Editing an antibody Fv against ribosomal protein bS16

The target was small ribosomal subunit protein bS16 from Blochmanniella pennsylvanica.

Target sequence: MVRIRLARGGHKKTPFYHIVITDSRSARDGRFIERVGFFSPIKFSNRTGLGLRVNLERVKYWLYKGASPSDRVLKLIKNL

Starting heavy chain (HC) and light chain (LC), each numbered sequentially: VH: QVQLQQSGPELVKPGASVKISCKASGYTFTKYVMSWVKQRPGEGPEWIGRIMPEDGDTSSTGKFKDKATLTADKSSNTAYIHLSSLTSEDSAVYFCARDDFLGFTEYWGQGTTLTVSS VL: DIQMTQSPASLSASVGEAVTITCRLSENAKFLLAWYQQKQGKSPQLLVYREDSLKEGVPSRFSGSGSGTQFSLKINSLQPEDFGTYYCQHRYGTSTTFGGGTKLEIK

All structures and binding changes here were computed, reflecting a model's assessment of each variant's interface rather than any measurement.

Variant 1 changed LC arginine 50 to leucine and LC threonine 94 to tyrosine, and was predicted to impair binding. Neither it nor the starting design could be placed reliably on the target, so no contacts explained the difference. The starting design remained the baseline.

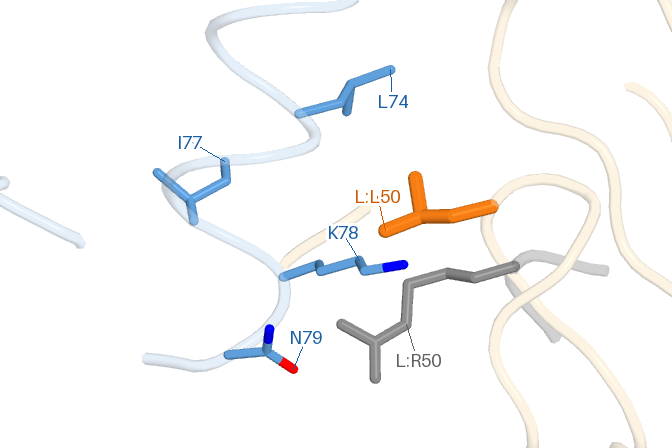
LC arginine 50 to leucine near target Leu74, Ile77, Lys78 and Asn79, with the old side chain gray, the new one orange and target residues blue. The close-ups each come from a single predicted structure, whose polar contacts are dashed; the text counts only contacts that most of the models share.

With HC phenylalanine 101 to isoleucine and LC aspartate 52 to histidine, in variant 2, the modelled interface deteriorated. The binding position was still uncertain, leaving no basis for blaming either edit, and both were dropped.

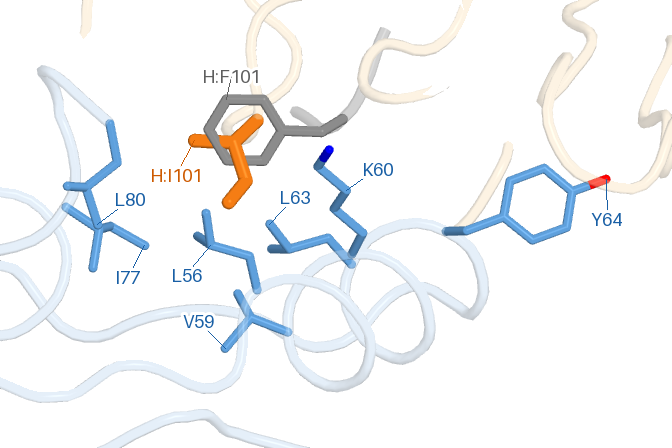
HC phenylalanine 101 to isoleucine near target Leu56, Lys60, Leu63 and Ile77.

Variant 3, LC phenylalanine 31 to valine, was expected to hurt. It shrank an aromatic side chain in the first LC loop, but without a dependable pose the reason for the loss was unclear. Phenylalanine stayed.

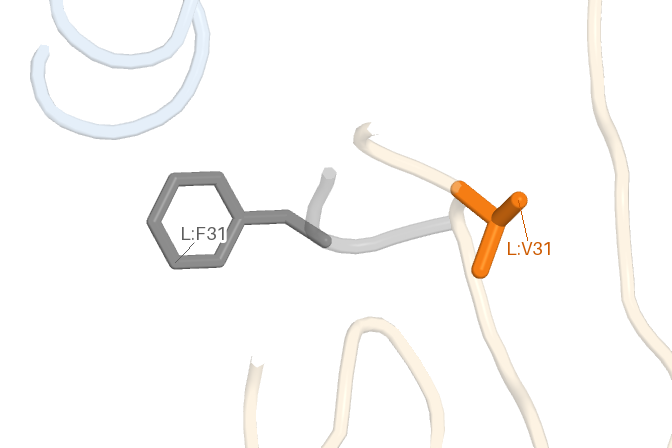
LC phenylalanine 31 to valine, with the old binder laid onto the new pose and no target residue close enough to draw.

Variant 4 combined HC valine 33 to alanine with HC methionine 52 to isoleucine, and the modelled interface improved greatly. A credible pose now emerged. HC Ala33, in the first HC loop, lay against target Tyr64 and formed a backbone hydrogen bond with it, while HC Ile52, in the second loop, rested against target Tyr64 and Lys65. A small side chain beside a branched hydrophobic one plausibly made a snug seat for the tyrosine ring. The pair became the baseline.

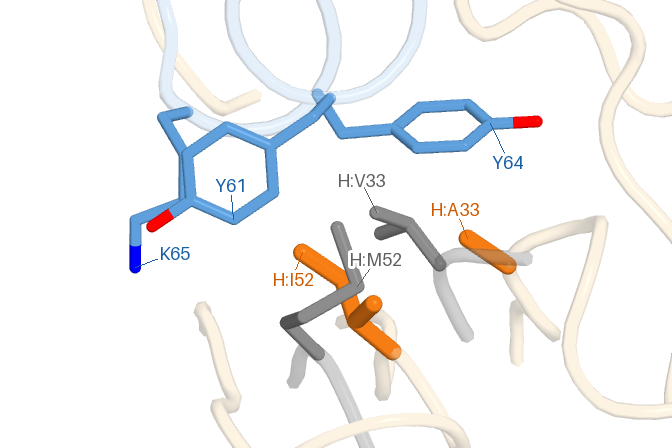
HC methionine 52 to isoleucine and valine 33 to alanine, beside target Tyr61, Tyr64 and Lys65.

HC alanine 33 to lysine and HC isoleucine 52 to serine, together in variant 5, were predicted to impair binding severely. The pose that had held both positions against target Tyr64 became unreliable. Lysine may have crowded the ring, or serine may have offered too little nonpolar surface. Neither was kept.

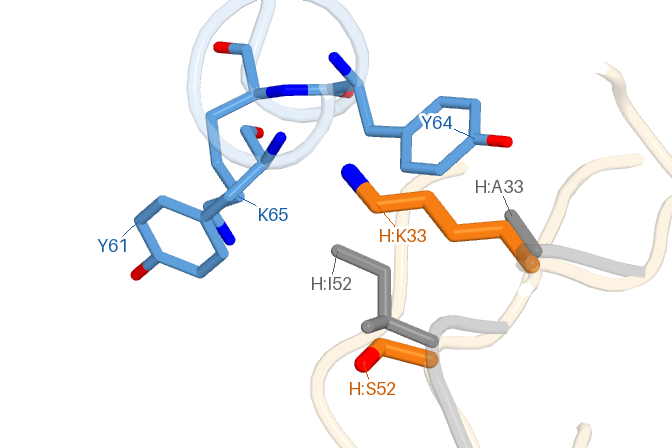
HC alanine 33 to lysine and isoleucine 52 to serine, laid onto the earlier pose beside target Tyr61, Tyr64 and Lys65.

Variant 6 made only HC alanine 33 to threonine, which was expected to hurt badly. Even with HC Ile52 present, the well-defined pose disappeared. Threonine branches close to the backbone, like the original valine, so this position probably had little spare room beside target Tyr64. Alanine was retained.

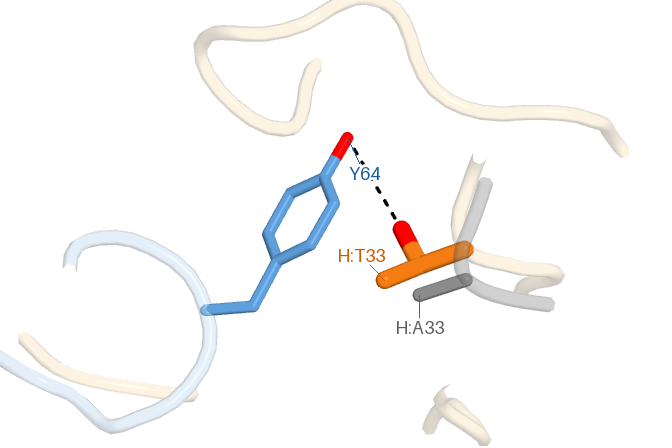
HC alanine 33 to threonine next to target Tyr64.

In variant 7, HC lysine 31 to asparagine and HC glycine 103 to leucine, the modelled interface deteriorated. HC Asn31 still touched target Glu57 but lacked the backbone hydrogen bond to target Lys60, and HC Leu103 lost glycine's faint contact with target Tyr64. Other contacts shifted: HC Glu54 gained a salt bridge to target Arg58, while HC Asp100 lost its backbone hydrogen bond to target Tyr64. The gains apparently did not cover the losses, and the baseline stood.

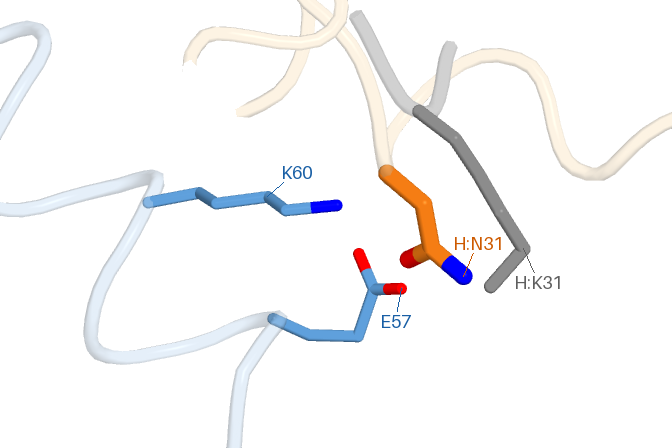
HC lysine 31 to asparagine near target Glu57 and Lys60.

Variant 8, HC phenylalanine 101 to tryptophan, left predicted binding essentially unchanged. At this position in the third HC loop, both rings lay against target Lys60, Leu63 and Ile77, while HC Ile52 lost contact with target Lys65. The extra bulk seemed tolerated but found no new partner, so it was not adopted.

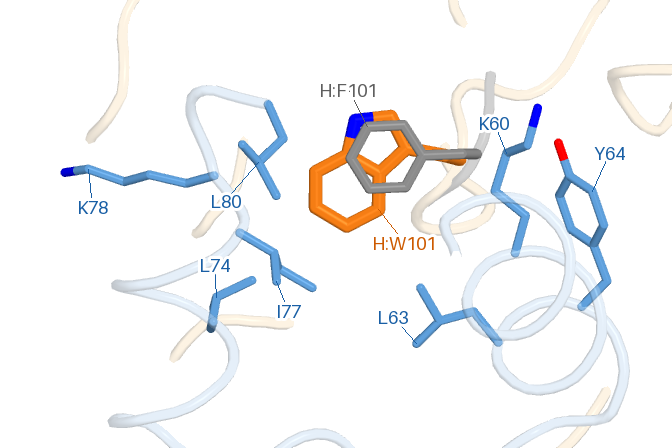
HC phenylalanine 101 to tryptophan among target Lys60, Leu63, Tyr64 and Ile77.

Variant 9 paired HC aspartate 100 to asparagine with HC glycine 103 to serine and was predicted to impair binding sharply. HC Asp100 had made a backbone hydrogen bond with target Tyr64, which HC Gly103 grazed, but now no trustworthy pose remained. Removing a charge or restricting a flexible glycine could have disturbed the loop. Both edits were discarded.

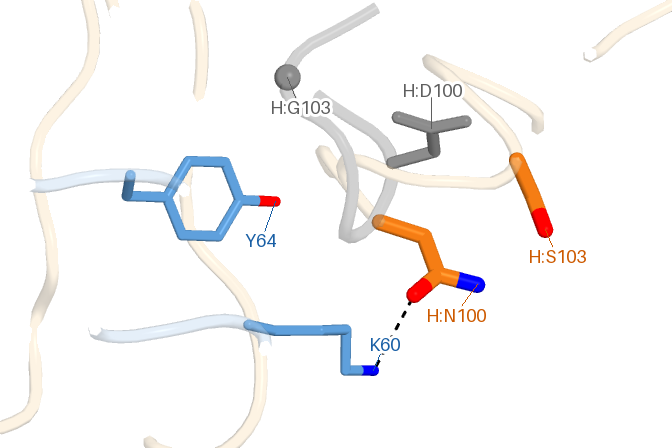
HC aspartate 100 to asparagine and glycine 103 to serine, near target Lys60 and Tyr64.

HC phenylalanine 101 to tyrosine, variant 10, was predicted to improve binding. The ring kept target Lys60, exchanged Leu63 and Ile77 for Leu56 as packing partners, and gained hydrogen bonds to the target backbone at Ile77, Lys78 and Leu80. Backbone carbonyls at a helix end often lack partners, so the added hydroxyl probably suited this spot.

LC Phe31 also gained contact with target Pro69, and LC Leu32 with target Lys78. Although salt bridges from LC Lys30 to target Asp71 and from LC Asp52 to target Lys78 were lost, this variant became the baseline.

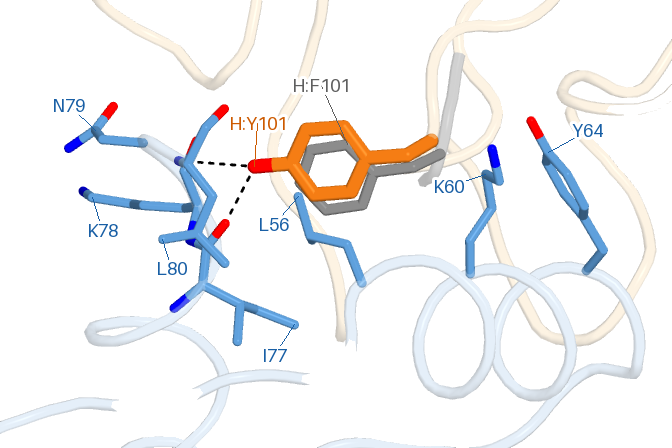
HC phenylalanine 101 to tyrosine among target Leu56, Lys60, Ile77, Lys78 and Leu80.

Variant 11 introduced HC lysine 31 to serine and LC lysine 30 to histidine, and the modelled interface improved. HC Ser31 preserved the backbone hydrogen bond to target Lys60. LC His30 brushed target Pro69, Asp71 and Leu74, where lysine had brushed only Leu74. These small differences explained little, though shedding two positive charges may have helped against a lysine-rich surface. Both edits entered the baseline.

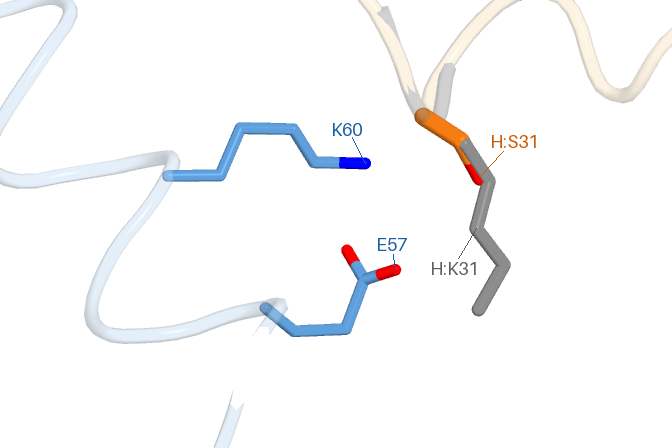
HC lysine 31 to serine near target Glu57 and Lys60.

Variant 12 returned HC tyrosine 101 to phenylalanine, an edit expected to hurt considerably. The ring still met target Leu56 and Lys60 and added Leu63, but the hydrogen bonds to the target backbone vanished, and LC Phe31 lost target Leu74. Since only a hydroxyl had been removed, this supported its role as an anchor. Tyrosine stayed.

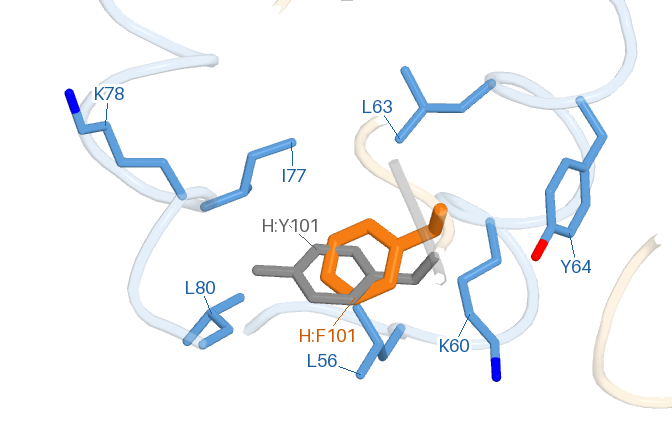
HC tyrosine 101 to phenylalanine among target Leu56, Lys60, Leu63 and Ile77.

The modelled interface deteriorated markedly in variant 13, which carried HC threonine 105 to leucine and LC alanine 29 to valine. Neither position touched the target consistently, before or after. Yet HC Tyr32 lost target Lys60, HC Ile52 lost target Lys65, and HC Tyr101 picked up target Leu63 and Tyr64. The larger side chains may have acted indirectly by reshaping their loops. They were not carried forward.

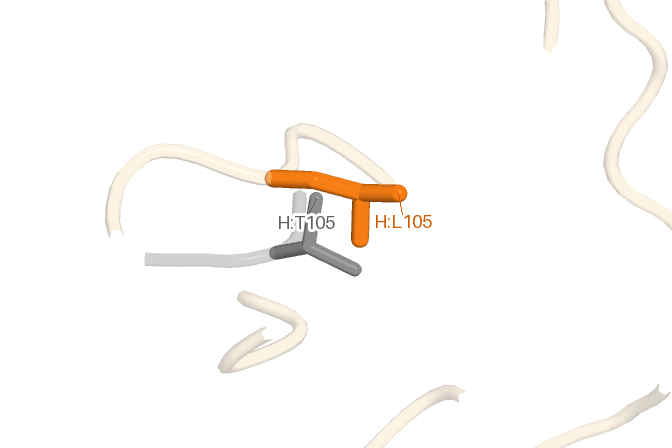
HC threonine 105 to leucine, with no target residue close enough to draw.

Variant 14, HC glutamate 54 to tyrosine with LC leucine 32 to phenylalanine, was predicted to impair binding substantially. HC position 54 had no stable contact in either form, while LC Phe32 gave up leucine's packing against target Leu74 and Lys78. Hydrogen bonds from HC Ser31, Asp100 and Tyr101 to target Lys60, Tyr64 and Lys78, respectively, were also lost. The rigid phenylalanine may have fitted poorly, though its effect was not isolated. The baseline held.

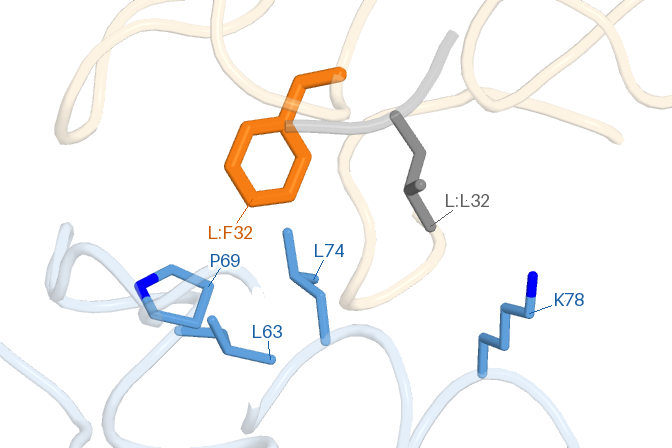
LC leucine 32 to phenylalanine near target Leu63, Pro69, Leu74 and Lys78.

LC histidine 30 to tyrosine, in variant 15, was expected to hurt a great deal. Of histidine's light contacts with target Pro69, Asp71 and Leu74, only Asp71 remained. LC Leu32 lost target Lys78, while HC Leu102 gained target Leu63 and Leu74. The larger ring may have nudged this edge of the interface out of place, so histidine was kept.

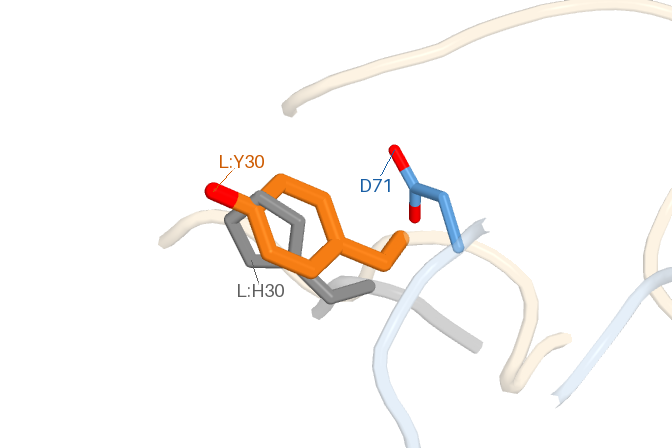
LC histidine 30 to tyrosine beside target Asp71.

With variant 16, HC tyrosine 101 to arginine, the modelled interface deteriorated steeply. Arginine made hydrogen bonds to the same target backbone positions, Ile77, Lys78 and Leu80, and still lay against Lys60, but traded Leu56 for Leu80 in its packing. Hydrogen bonding alone was evidently insufficient: the site probably also favored a neutral ring over a flexible positive side chain among lysines. The edit was dropped.

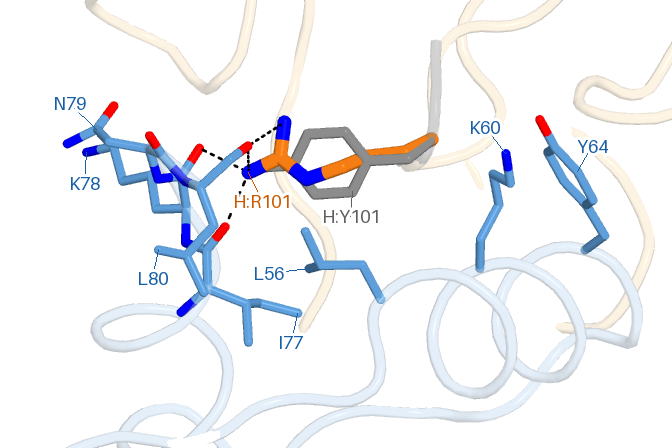
HC tyrosine 101 to arginine among target Leu56, Lys60, Ile77, Lys78 and Leu80.

Variant 17 joined HC serine 31 to arginine with HC tyrosine 101 to phenylalanine and was predicted to impair binding heavily. HC Arg31 kept the backbone hydrogen bond to target Lys60 and added packing and a salt bridge with target Glu57. HC Phe101 again lacked tyrosine's hydrogen bonds. That edit had been costly alone, so arginine's own effect was uncertain, but its salt bridge did not rescue the variant. Neither edit was retained.

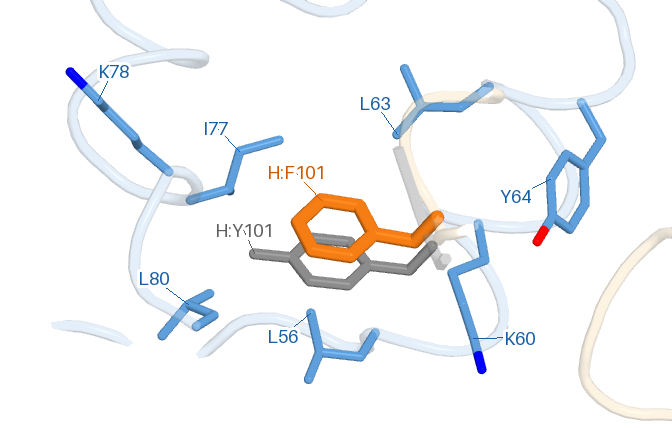
HC tyrosine 101 to phenylalanine near target Lys60, Leu63 and Ile77.

HC aspartate 57 to tyrosine and LC leucine 32 to isoleucine, variant 18, were expected to hurt severely. HC Tyr57 still lay against target Lys65 but could not form aspartate's salt bridge, and LC Ile32 kept target Leu74 while losing Lys78. HC Ile52 also lost target Lys65, and HC Asp100 its hydrogen bond to target Tyr64. Either edit could have caused the decline, and both were set aside.

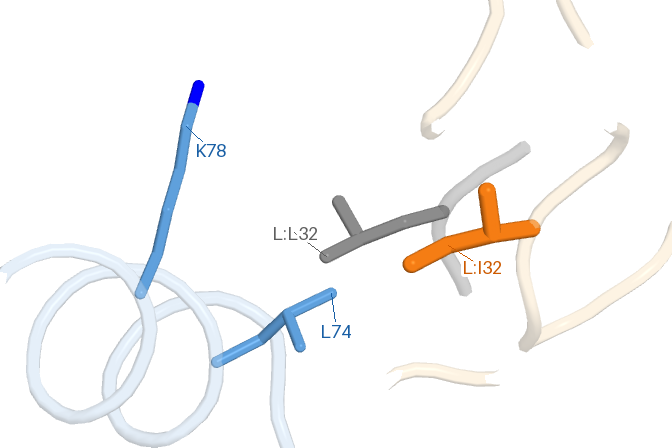
LC leucine 32 to isoleucine beside target Leu74 and Lys78.

The best design overall was variant 11, carrying HC Ser31, Ala33, Ile52 and Tyr101 with LC His30. It was predicted to bind far better than the start, with moderate confidence in the modelled interface.

Final sequences: VH: QVQLQQSGPELVKPGASVKISCKASGYTFTSYAMSWVKQRPGEGPEWIGRIIPEDGDTSSTGKFKDKATLTADKSSNTAYIHLSSLTSEDSAVYFCARDDYLGFTEYWGQGTTLTVSS VL: DIQMTQSPASLSASVGEAVTITCRLSENAHFLLAWYQQKQGKSPQLLVYREDSLKEGVPSRFSGSGSGTQFSLKINSLQPEDFGTYYCQHRYGTSTTFGGGTKLEIK

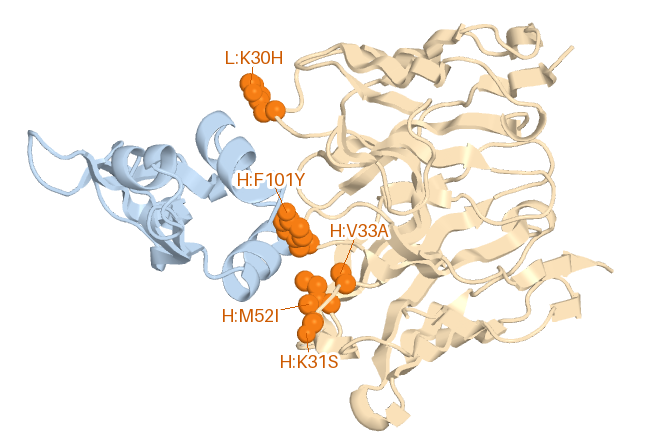
The whole final complex, with the target pale blue, the binder pale orange and side chains that differ from the start as orange spheres.

The predictions favored a close fit around target Tyr64, with a small alanine at HC 33 and hydrophobic isoleucine at HC 52, supported by HC Asp99 and Asp100. At HC 101 they favored tyrosine, whose ring met target Leu56 and Lys60 while it hydrogen bonded to the backbone at Ile77, Lys78 and Leu80. Phenylalanine and arginine each supplied only part of that chemistry.

Around these anchors, the preferred model placed acidic HC Asp55 and Asp57 against target Lys65, and HC Ser31 and Tyr32 against target Lys60. Hydrophobic LC Phe31 and Leu32 covered target Pro69, Leu74 and Lys78. LC Arg50 and Arg91 reached the target backbone at Lys78 and Ala67, respectively, so positive charge had a place where it found a partner.

The predictions argued against enlarging HC 33, replacing HC Tyr101 or putting tyrosine at LC 30. From paired edits only, they also suggested caution in replacing HC Asp57, Asp100, Gly103 or LC Leu32, and in adding bulk at loop positions that did not touch the target.